The starting design is an antibody Fv modelled against a DUF1232 domain-containing protein from Methanobacteriaceae. All structures and binding outcomes here are computed predictions, not measurements.

Target: MEVDFKDYYDTLVNNLNCFEGEYDSFIDYGPSLYKLLCDCLNSKQLSSGLRLNISAAIAYYVVPMDIIPEQVFGPYGYIDDIYISVYVLRKVVNQYGYDFLQDLWTDDESIEDVLNTCFEESVKILQDQVDDILSYVGLID

Starting design: VH: QVQLVQSGAEVKKPGSSVKVSCKASGGTFSKYDYHWVRQAPGQGLEWIGRIRPSRGKINYNQKFKGRATITADKSTSTAYMELSSLRSEDTAVYYCARPGTWASLLLDYWGQGTLVTVSS VL: QIQLTQSPSSLSASVGDRVTITCSASSSVFLIYWYQQKPGKAPKAWIYYTNNLASGVPSRFSGSGSGTDYTLTISSLQPEDFATYYCQQIGGYSRTFGGGTKVEIK

This is the structural model for those sequences.
Amino acid sequence: MEVDFKDYYDTLVNNLNCFEGEYDSFIDYGPSLYKLLCDCLNSKQLSSGLRLNISAAIAYYVVPMDIIPEQVFGPYGYIDDIYISVYVLRKVVNQYGYDFLQDLWTDDESIEDVLNTCFEESVKILQDQVDDILSYVGLID
Amino acid sequence: QVQLVQSGAEVKKPGSSVKVSCKASGGTFSKYDYHWVRQAPGQGLEWIGRIRPSRGKINYNQKFKGRATITADKSTSTAYMELSSLRSEDTAVYYCARPGTWASLLLDYWGQGTLVTVSS
Amino acid sequence: QIQLTQSPSSLSASVGDRVTITCSASSSVFLIYWYQQKPGKAPKAWIYYTNNLASGVPSRFSGSGSGTDYTLTISSLQPEDFATYYCQQIGGYSRTFGGGTKVEIK
């Protein structure tokens, strides 16, 4: 069975909807950030360097390092995906501004607030592991 | 400023139901989770469940599933918890609580508590 | 459902003492939260994500641990630290609290 990257958003949403436990509210943006990465990748404006970074973030959702095993911790398994997404999306903001992302973003909160909150909360949880995660996906050496 | 104001103390008979209210002010009501936690006299804290009004998501402690009903009314900015088939061991102070930010599970704000006494 | 066992259930200590409270989980948990409660009052958020102090919490408090074993430490006990401290986990399917540790000032 092959995973369709374009339809993986629905899988991510369904995993959260079917989970009967409790998780941090920012994790609800995991699927939305995945969709935003995909929408960014479909944009003709992006530089090839950013396209590579975005592709790495998308691939990590599908084949994660498994630092936070979803089978044990449920939706907390999205935290490293969220961190990588925000890391890359901040690079997009640095080149194209928040308005570029805001135009693609469909949730109620401003994309700036989402990126800042998700970055802060994921770093507080991942701590020392952030460098390992970034190195694994090839975003740092 | 954020404030959670709960309904007053209640005395109930075994087998009956109680519905406790929690009116929220300070911020957008539907943006946050509202939790219910109880504490029997001289005992520890026990989580009952939570609701997020914006997404309609409700979670219960398995112990209370089938007896507890958590709801919210966006028009009055009020969360509710109803506990049915009351027993004497349900005598407790019932607290509502919510996070300080939309992104945190840390319960920064607590109501004053509602004493529910179940006696015959 | 993950059970949290706090130890000791109560303790008595002098101002200036170093106090350590433990919280042991029945299975591995990802994160631990701590709440302080004074008699007749609602709990207050104290420590989150294992080792982050909530707003307004004095720096003499610290949290640590991983897996199944977690601690809250008060480096130099003060009179205002008289309270019951509860650990809490949120992982998996249900939020659970420890039984509490009552700290009394001698």

Numbering is sequential along each chain. Heavy-chain CDR-H2 and CDR-H3, with light-chain CDR-L3, sit along the target's acidic stretch from E20 to D28. Light-chain CDR-L1 covers a hydrophobic patch, and CDR-L2 meets the target helix bearing E121 and K124. Each variant is built on and compared with the incumbent, the best design so far.

## Light-chain N51S

Problem: Light-chain N51 hydrogen-bonds to target Q127. Is predicted binding enhanced by N51S?

Solution: No, it is essentially unaltered, so the incumbent stays. Serine makes the same bond, suggesting that either small, neutral polar residue serves.

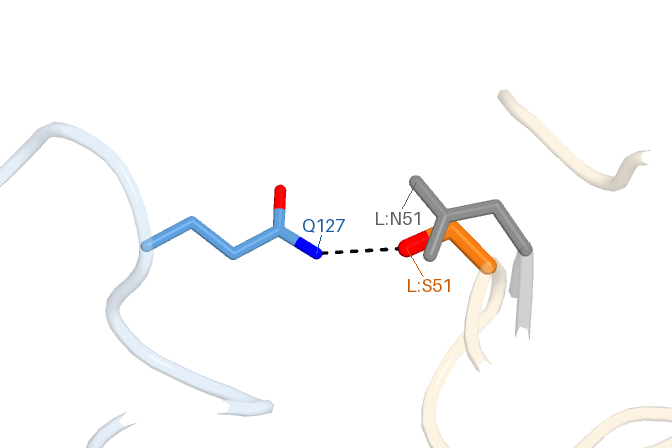
Light-chain N51S is shown beside target Q127, with the old side chain gray, the new orange and the target blue. Each close-up shows one of several predicted models, with close polar atoms joined by dashes; some don't hold up in repeat predictions, and the text doesn't count them.

## Heavy-chain L105F

Problem: Heavy-chain L105, in CDR-H3, rests against target E22, Y23 and D24, and its backbone hydrogen-bonds to D24. Is L105F beneficial, detrimental or neutral?

Solution: Detrimental, the prediction says. No reliable pose emerges, so a poorly fitting ring is only a guess.

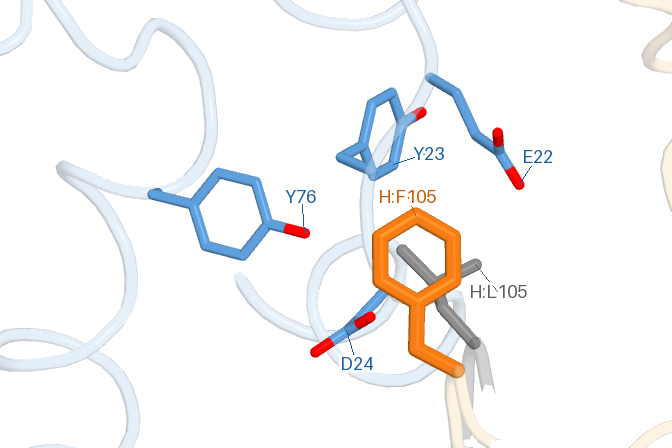
Heavy-chain L105F appears with target E22, Y23, D24 and Y76.

## Light-chain Y93H

Problem: Light-chain Y93, in CDR-L3, leans on target F19. How does Y93H affect binding strength?

Solution: Predicted strength is about the same. Histidine contacts target E20 instead, so the tyrosine's packing seems dispensable.

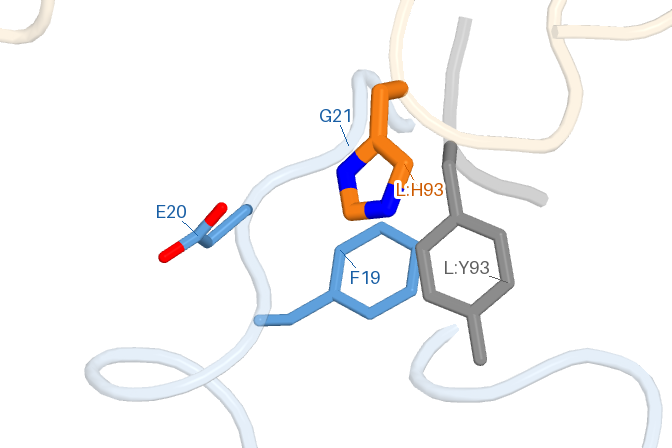
Light-chain Y93H appears with target F19, E20 and G21.

## Light-chain N51D

Problem: Would you expect N51D, replacing the light-chain amide bonded to target Q127, to help engagement?

Solution: No, it is expected to hinder it. The complex cannot be placed reliably. Since serine is tolerated, the likely trouble is added negative charge facing an acidic target.

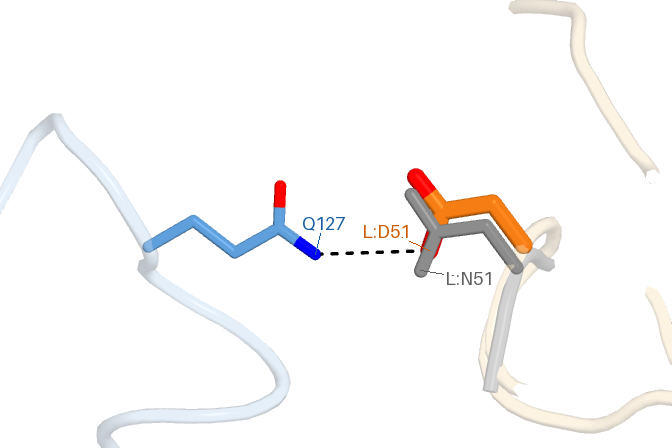
Light-chain N51D appears with target Q127.

## Light-chain A54E

Problem: Light-chain A54, in CDR-L2, has no consistent target contact. Does A54E enhance binding?

Solution: No, predicted binding is diminished, with no dependable pose. Contacts do not explain this, though long-range charge repulsion might.

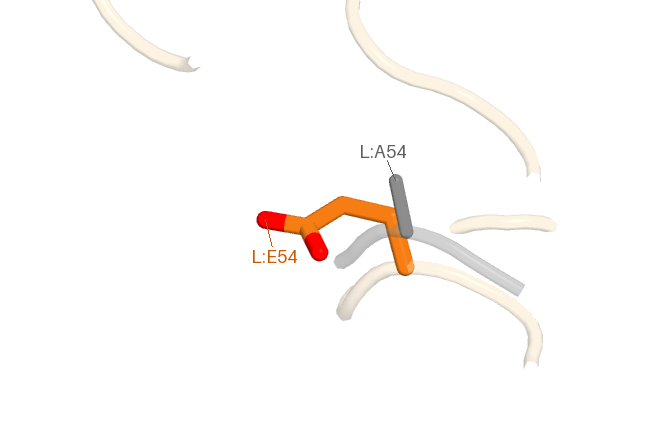
Light-chain A54E appears with no target residue close enough to draw.

## Heavy-chain K57L

Problem: Heavy-chain K57, in CDR-H2, hydrogen-bonds to the backbone of target L16. Which label fits K57L: beneficial, detrimental or neutral?

Solution: Neutral, as modelled. Leucine loses that bond and only grazes target Y23, so the bond probably contributes little.

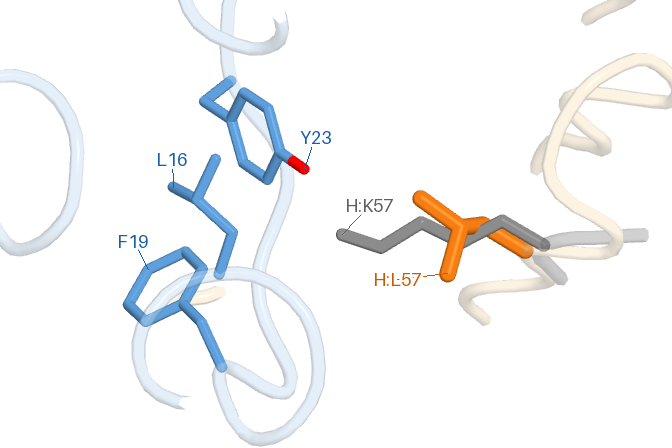
Heavy-chain K57L appears with target L16, F19 and Y23.

## Heavy-chain S104N

Problem: Heavy-chain S104, in CDR-H3, just brushes target D24. What does S104N do to binding strength?

Solution: Predicted strength increases greatly, and this variant becomes the incumbent. Asparagine packs against target D24 and hydrogen-bonds to E121. Its longer reach probably lets it join two parts of the site.

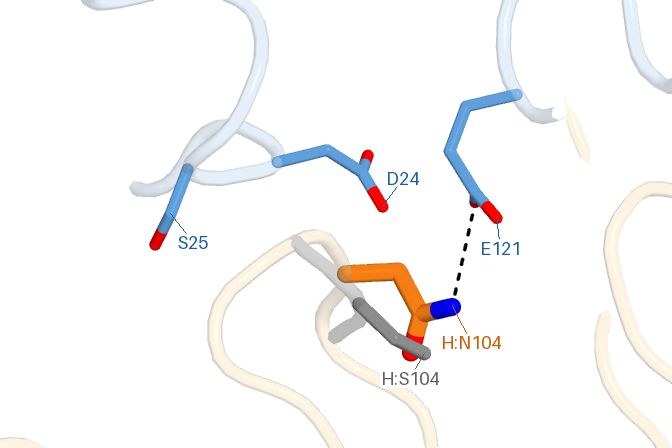
Heavy-chain S104N appears with target D24, S25 and E121.

## Heavy-chain S54R

Problem: Heavy-chain S54, in CDR-H2, lacks a steady target partner. Should S54R help engagement?

Solution: No, modelled engagement seems unaffected, and serine stays. Arginine forms salt bridges with target D28 and D108 and a hydrogen bond with Y29. The cost of shedding water, or bonds lost elsewhere, may cancel the gain.

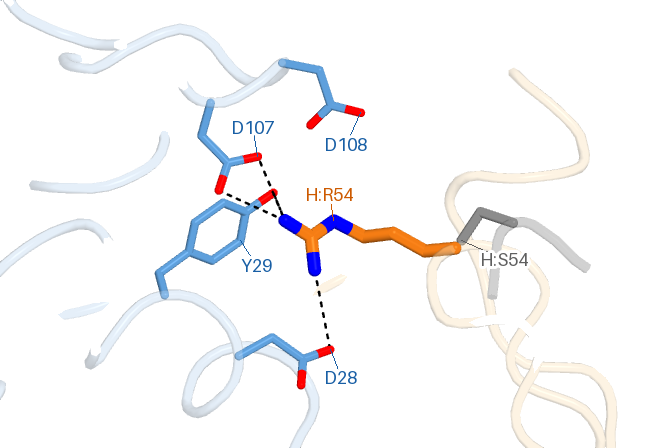
Heavy-chain S54R appears with target D28, Y29, D107 and D108, the old binder laid onto the new pose.

## Light-chain Y49L

Problem: Light-chain Y49, in CDR-L2, nestles against target D24, E121, K124 and I125, hydrogen-bonding to both acids. Is binding enhanced by Y49L?

Solution: No, predicted binding is sharply diminished. Leucine holds no steady contact, and heavy-chain N104 loses its bond to target E121. Tyrosine apparently both fills this junction and supports CDR-H3.

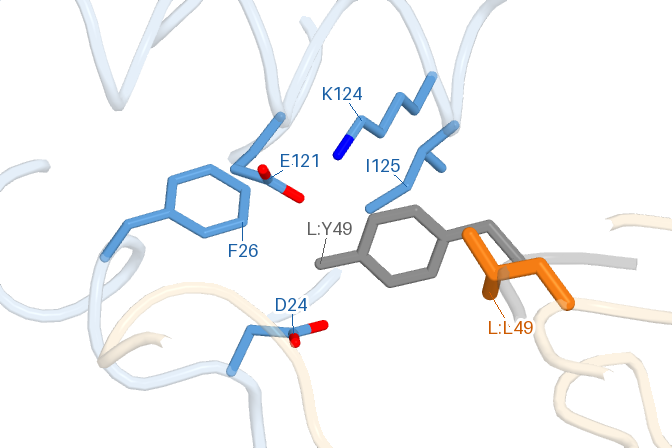
Light-chain Y49L appears with target D24, F26, E121, K124 and I125.

## Heavy-chain L105Y

Problem: Heavy-chain L105 lies along target E22, Y23 and D24. Would you call L105Y beneficial, detrimental or neutral?

Solution: Detrimental, by prediction. Tyrosine hydrogen-bonds to the backbone of target Y23 but stops packing against D24, which also loses its bond to light-chain Y49. Taken with phenylalanine, this suggests that rings fit less well than leucine.

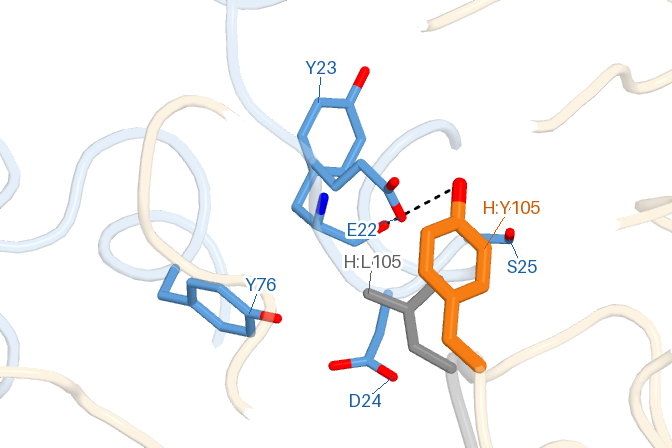
Heavy-chain L105Y appears with target E22 through S25 and Y76.

## Light-chain R95I

Problem: Light-chain R95, in CDR-L3, forms a salt bridge with target E22. What is the impact of R95I on binding strength?

Solution: Computed strength increases, and the substitution joins heavy-chain S104N in the incumbent. Isoleucine packs against target E22, which gains a hydrogen bond from heavy-chain N59. A compact side chain may let the glutamate settle among other polar partners.

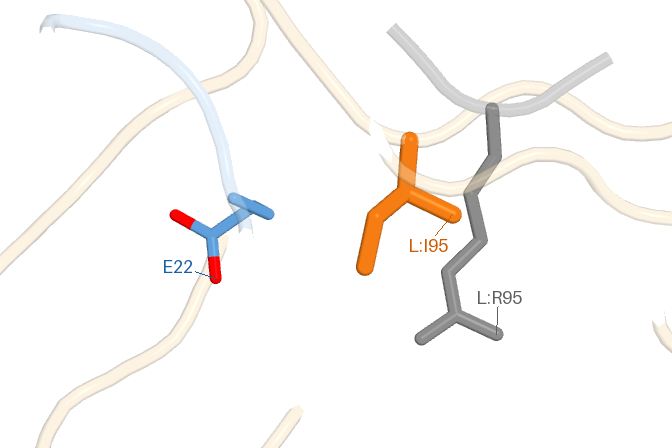
Light-chain R95I appears with target E22.

## Light-chain I95L

Problem: Light-chain I95 now rests on target E22. Would you expect I95L to help?

Solution: No, predicted engagement seems unaffected, and isoleucine stays. Leucine keeps the contact, so the exact branching appears unimportant.

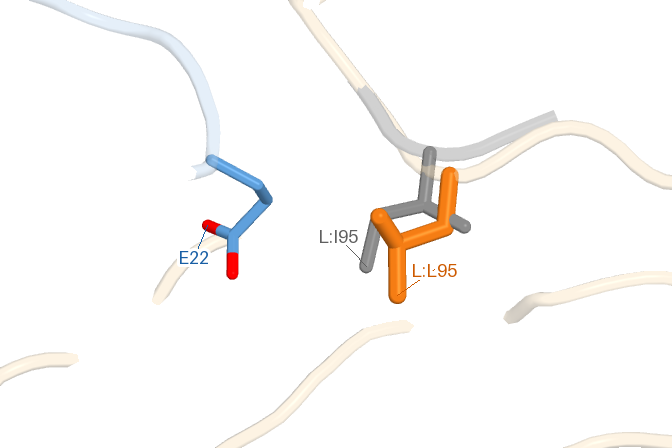
Light-chain I95L appears with target E22.

## Heavy-chain N104G

Problem: Heavy-chain N104 contacts target D24 and hydrogen-bonds to E121. Does N104G enhance binding?

Solution: No, predicted binding falls steeply. Glycine only skims target D24 and S25. Like serine, it presumably lacks the reach for target E121, and it may also loosen the loop.

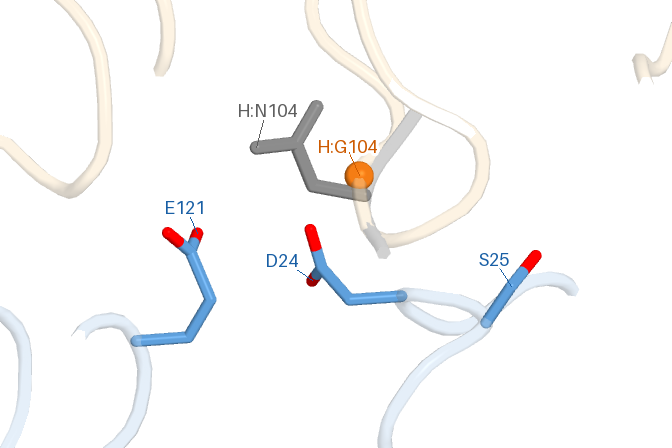
Heavy-chain N104G appears with target D24, S25 and E121.

## Light-chain F30W

Problem: Light-chain F30, in CDR-L1, sits among target I68, F73, Y76, I79 and I125. Is F30W beneficial, detrimental or neutral?

Solution: Detrimental, as computed. Tryptophan loses target I125 while keeping the rest, suggesting that the larger ring sits less snugly in this hydrophobic patch.

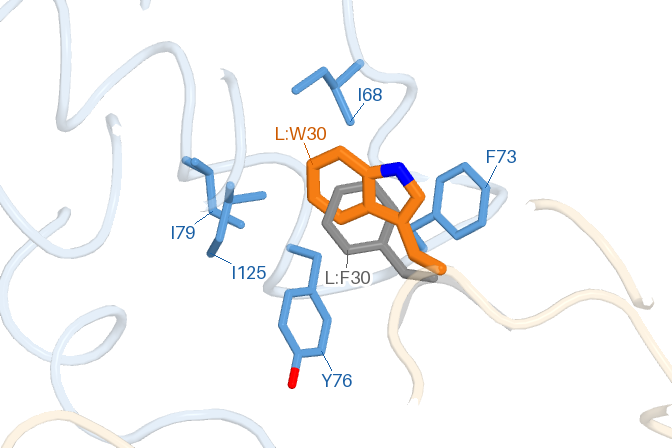
Light-chain F30W appears with target I68, F73, Y76, I79 and I125.

## Light-chain Y49N

Problem: Light-chain Y49 still touches target D24, K124 and I125 and hydrogen-bonds to E121. How does Y49N change binding strength?

Solution: Predicted strength decreases greatly. Asparagine scarcely reaches target D24, K124 and I125. Given the leucine result, neither polarity nor hydrophobicity alone seems to replace tyrosine's ring and hydroxyl.

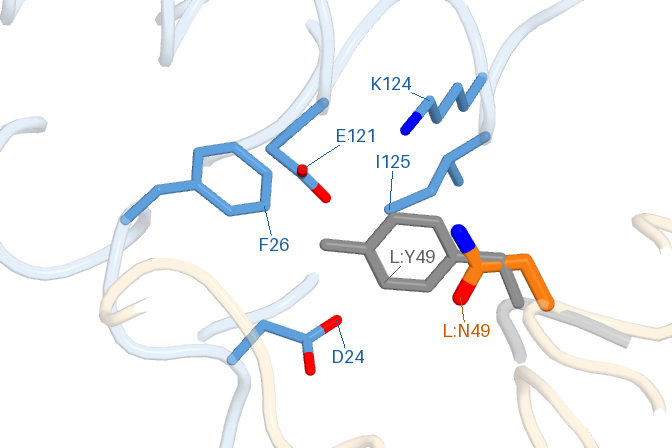
Light-chain Y49N appears with target D24, F26, E121, K124 and I125.

## Light-chain I90K

Problem: Light-chain I90, in CDR-L3, lies against target E22 and Y23. Should I90K help engagement?

Solution: No, it is predicted to hinder it severely. Lysine trades those contacts for a salt bridge with target D24 and packing against Y76. Burying its charge probably costs more than the bridge repays.

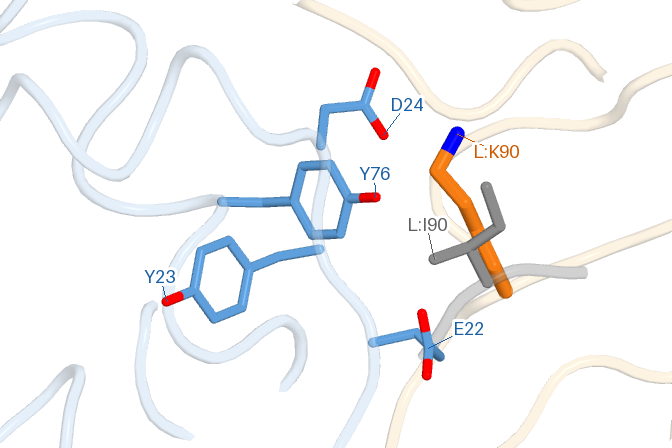
Light-chain I90K appears with target E22, Y23, D24 and Y76.

## What the target wants

The best design carries heavy-chain S104N and light-chain R95I. It is predicted to bind far better than the start, with moderate confidence in the modelled interface.

Final design: VH: QVQLVQSGAEVKKPGSSVKVSCKASGGTFSKYDYHWVRQAPGQGLEWIGRIRPSRGKINYNQKFKGRATITADKSTSTAYMELSSLRSEDTAVYYCARPGTWANLLLDYWGQGTLVTVSS VL: QIQLTQSPSSLSASVGDRVTITCSASSSVFLIYWYQQKPGKAPKAWIYYTNNLASGVPSRFSGSGSGTDYTLTISSLQPEDFATYYCQQIGGYSITFGGGTKVEIK

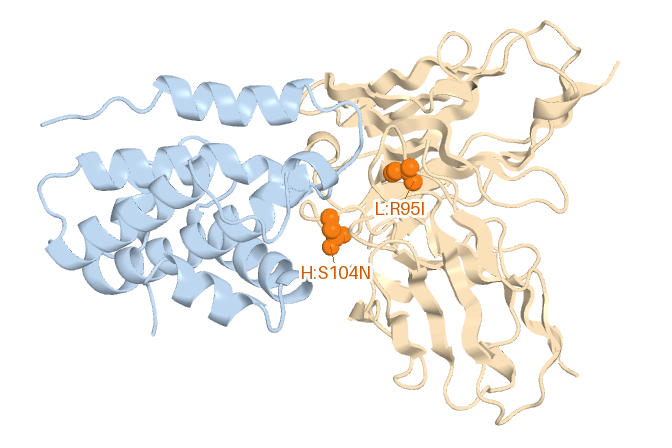
The final complex shows the target in pale blue, the binder in pale orange and the substituted side chains as orange spheres.

The predictions favor neutral, well-fitted side chains at the center of this acidic site. Heavy-chain N104 and light-chain Y49 span target D24 and E121, each pairing reach with a hydrogen-bond donor. Aliphatic residues suit the target's E22 to D24 loop: leucine at heavy-chain 105, isoleucine at light-chain 90, and either at light-chain 95. Phenylalanine at light-chain 30 suits the hydrophobic patch. Heavy-chain 54 and 57 and light-chain 93 appear more forgiving.

The predictions disfavor shrinking heavy-chain 104 or light-chain 49, placing bulkier rings at heavy-chain 105 or light-chain 30, and adding acids at light-chain 51 or 54. They also disfavor lysine at light-chain 90 and arginine at light-chain 95, where nonpolar packing fares better than a salt bridge.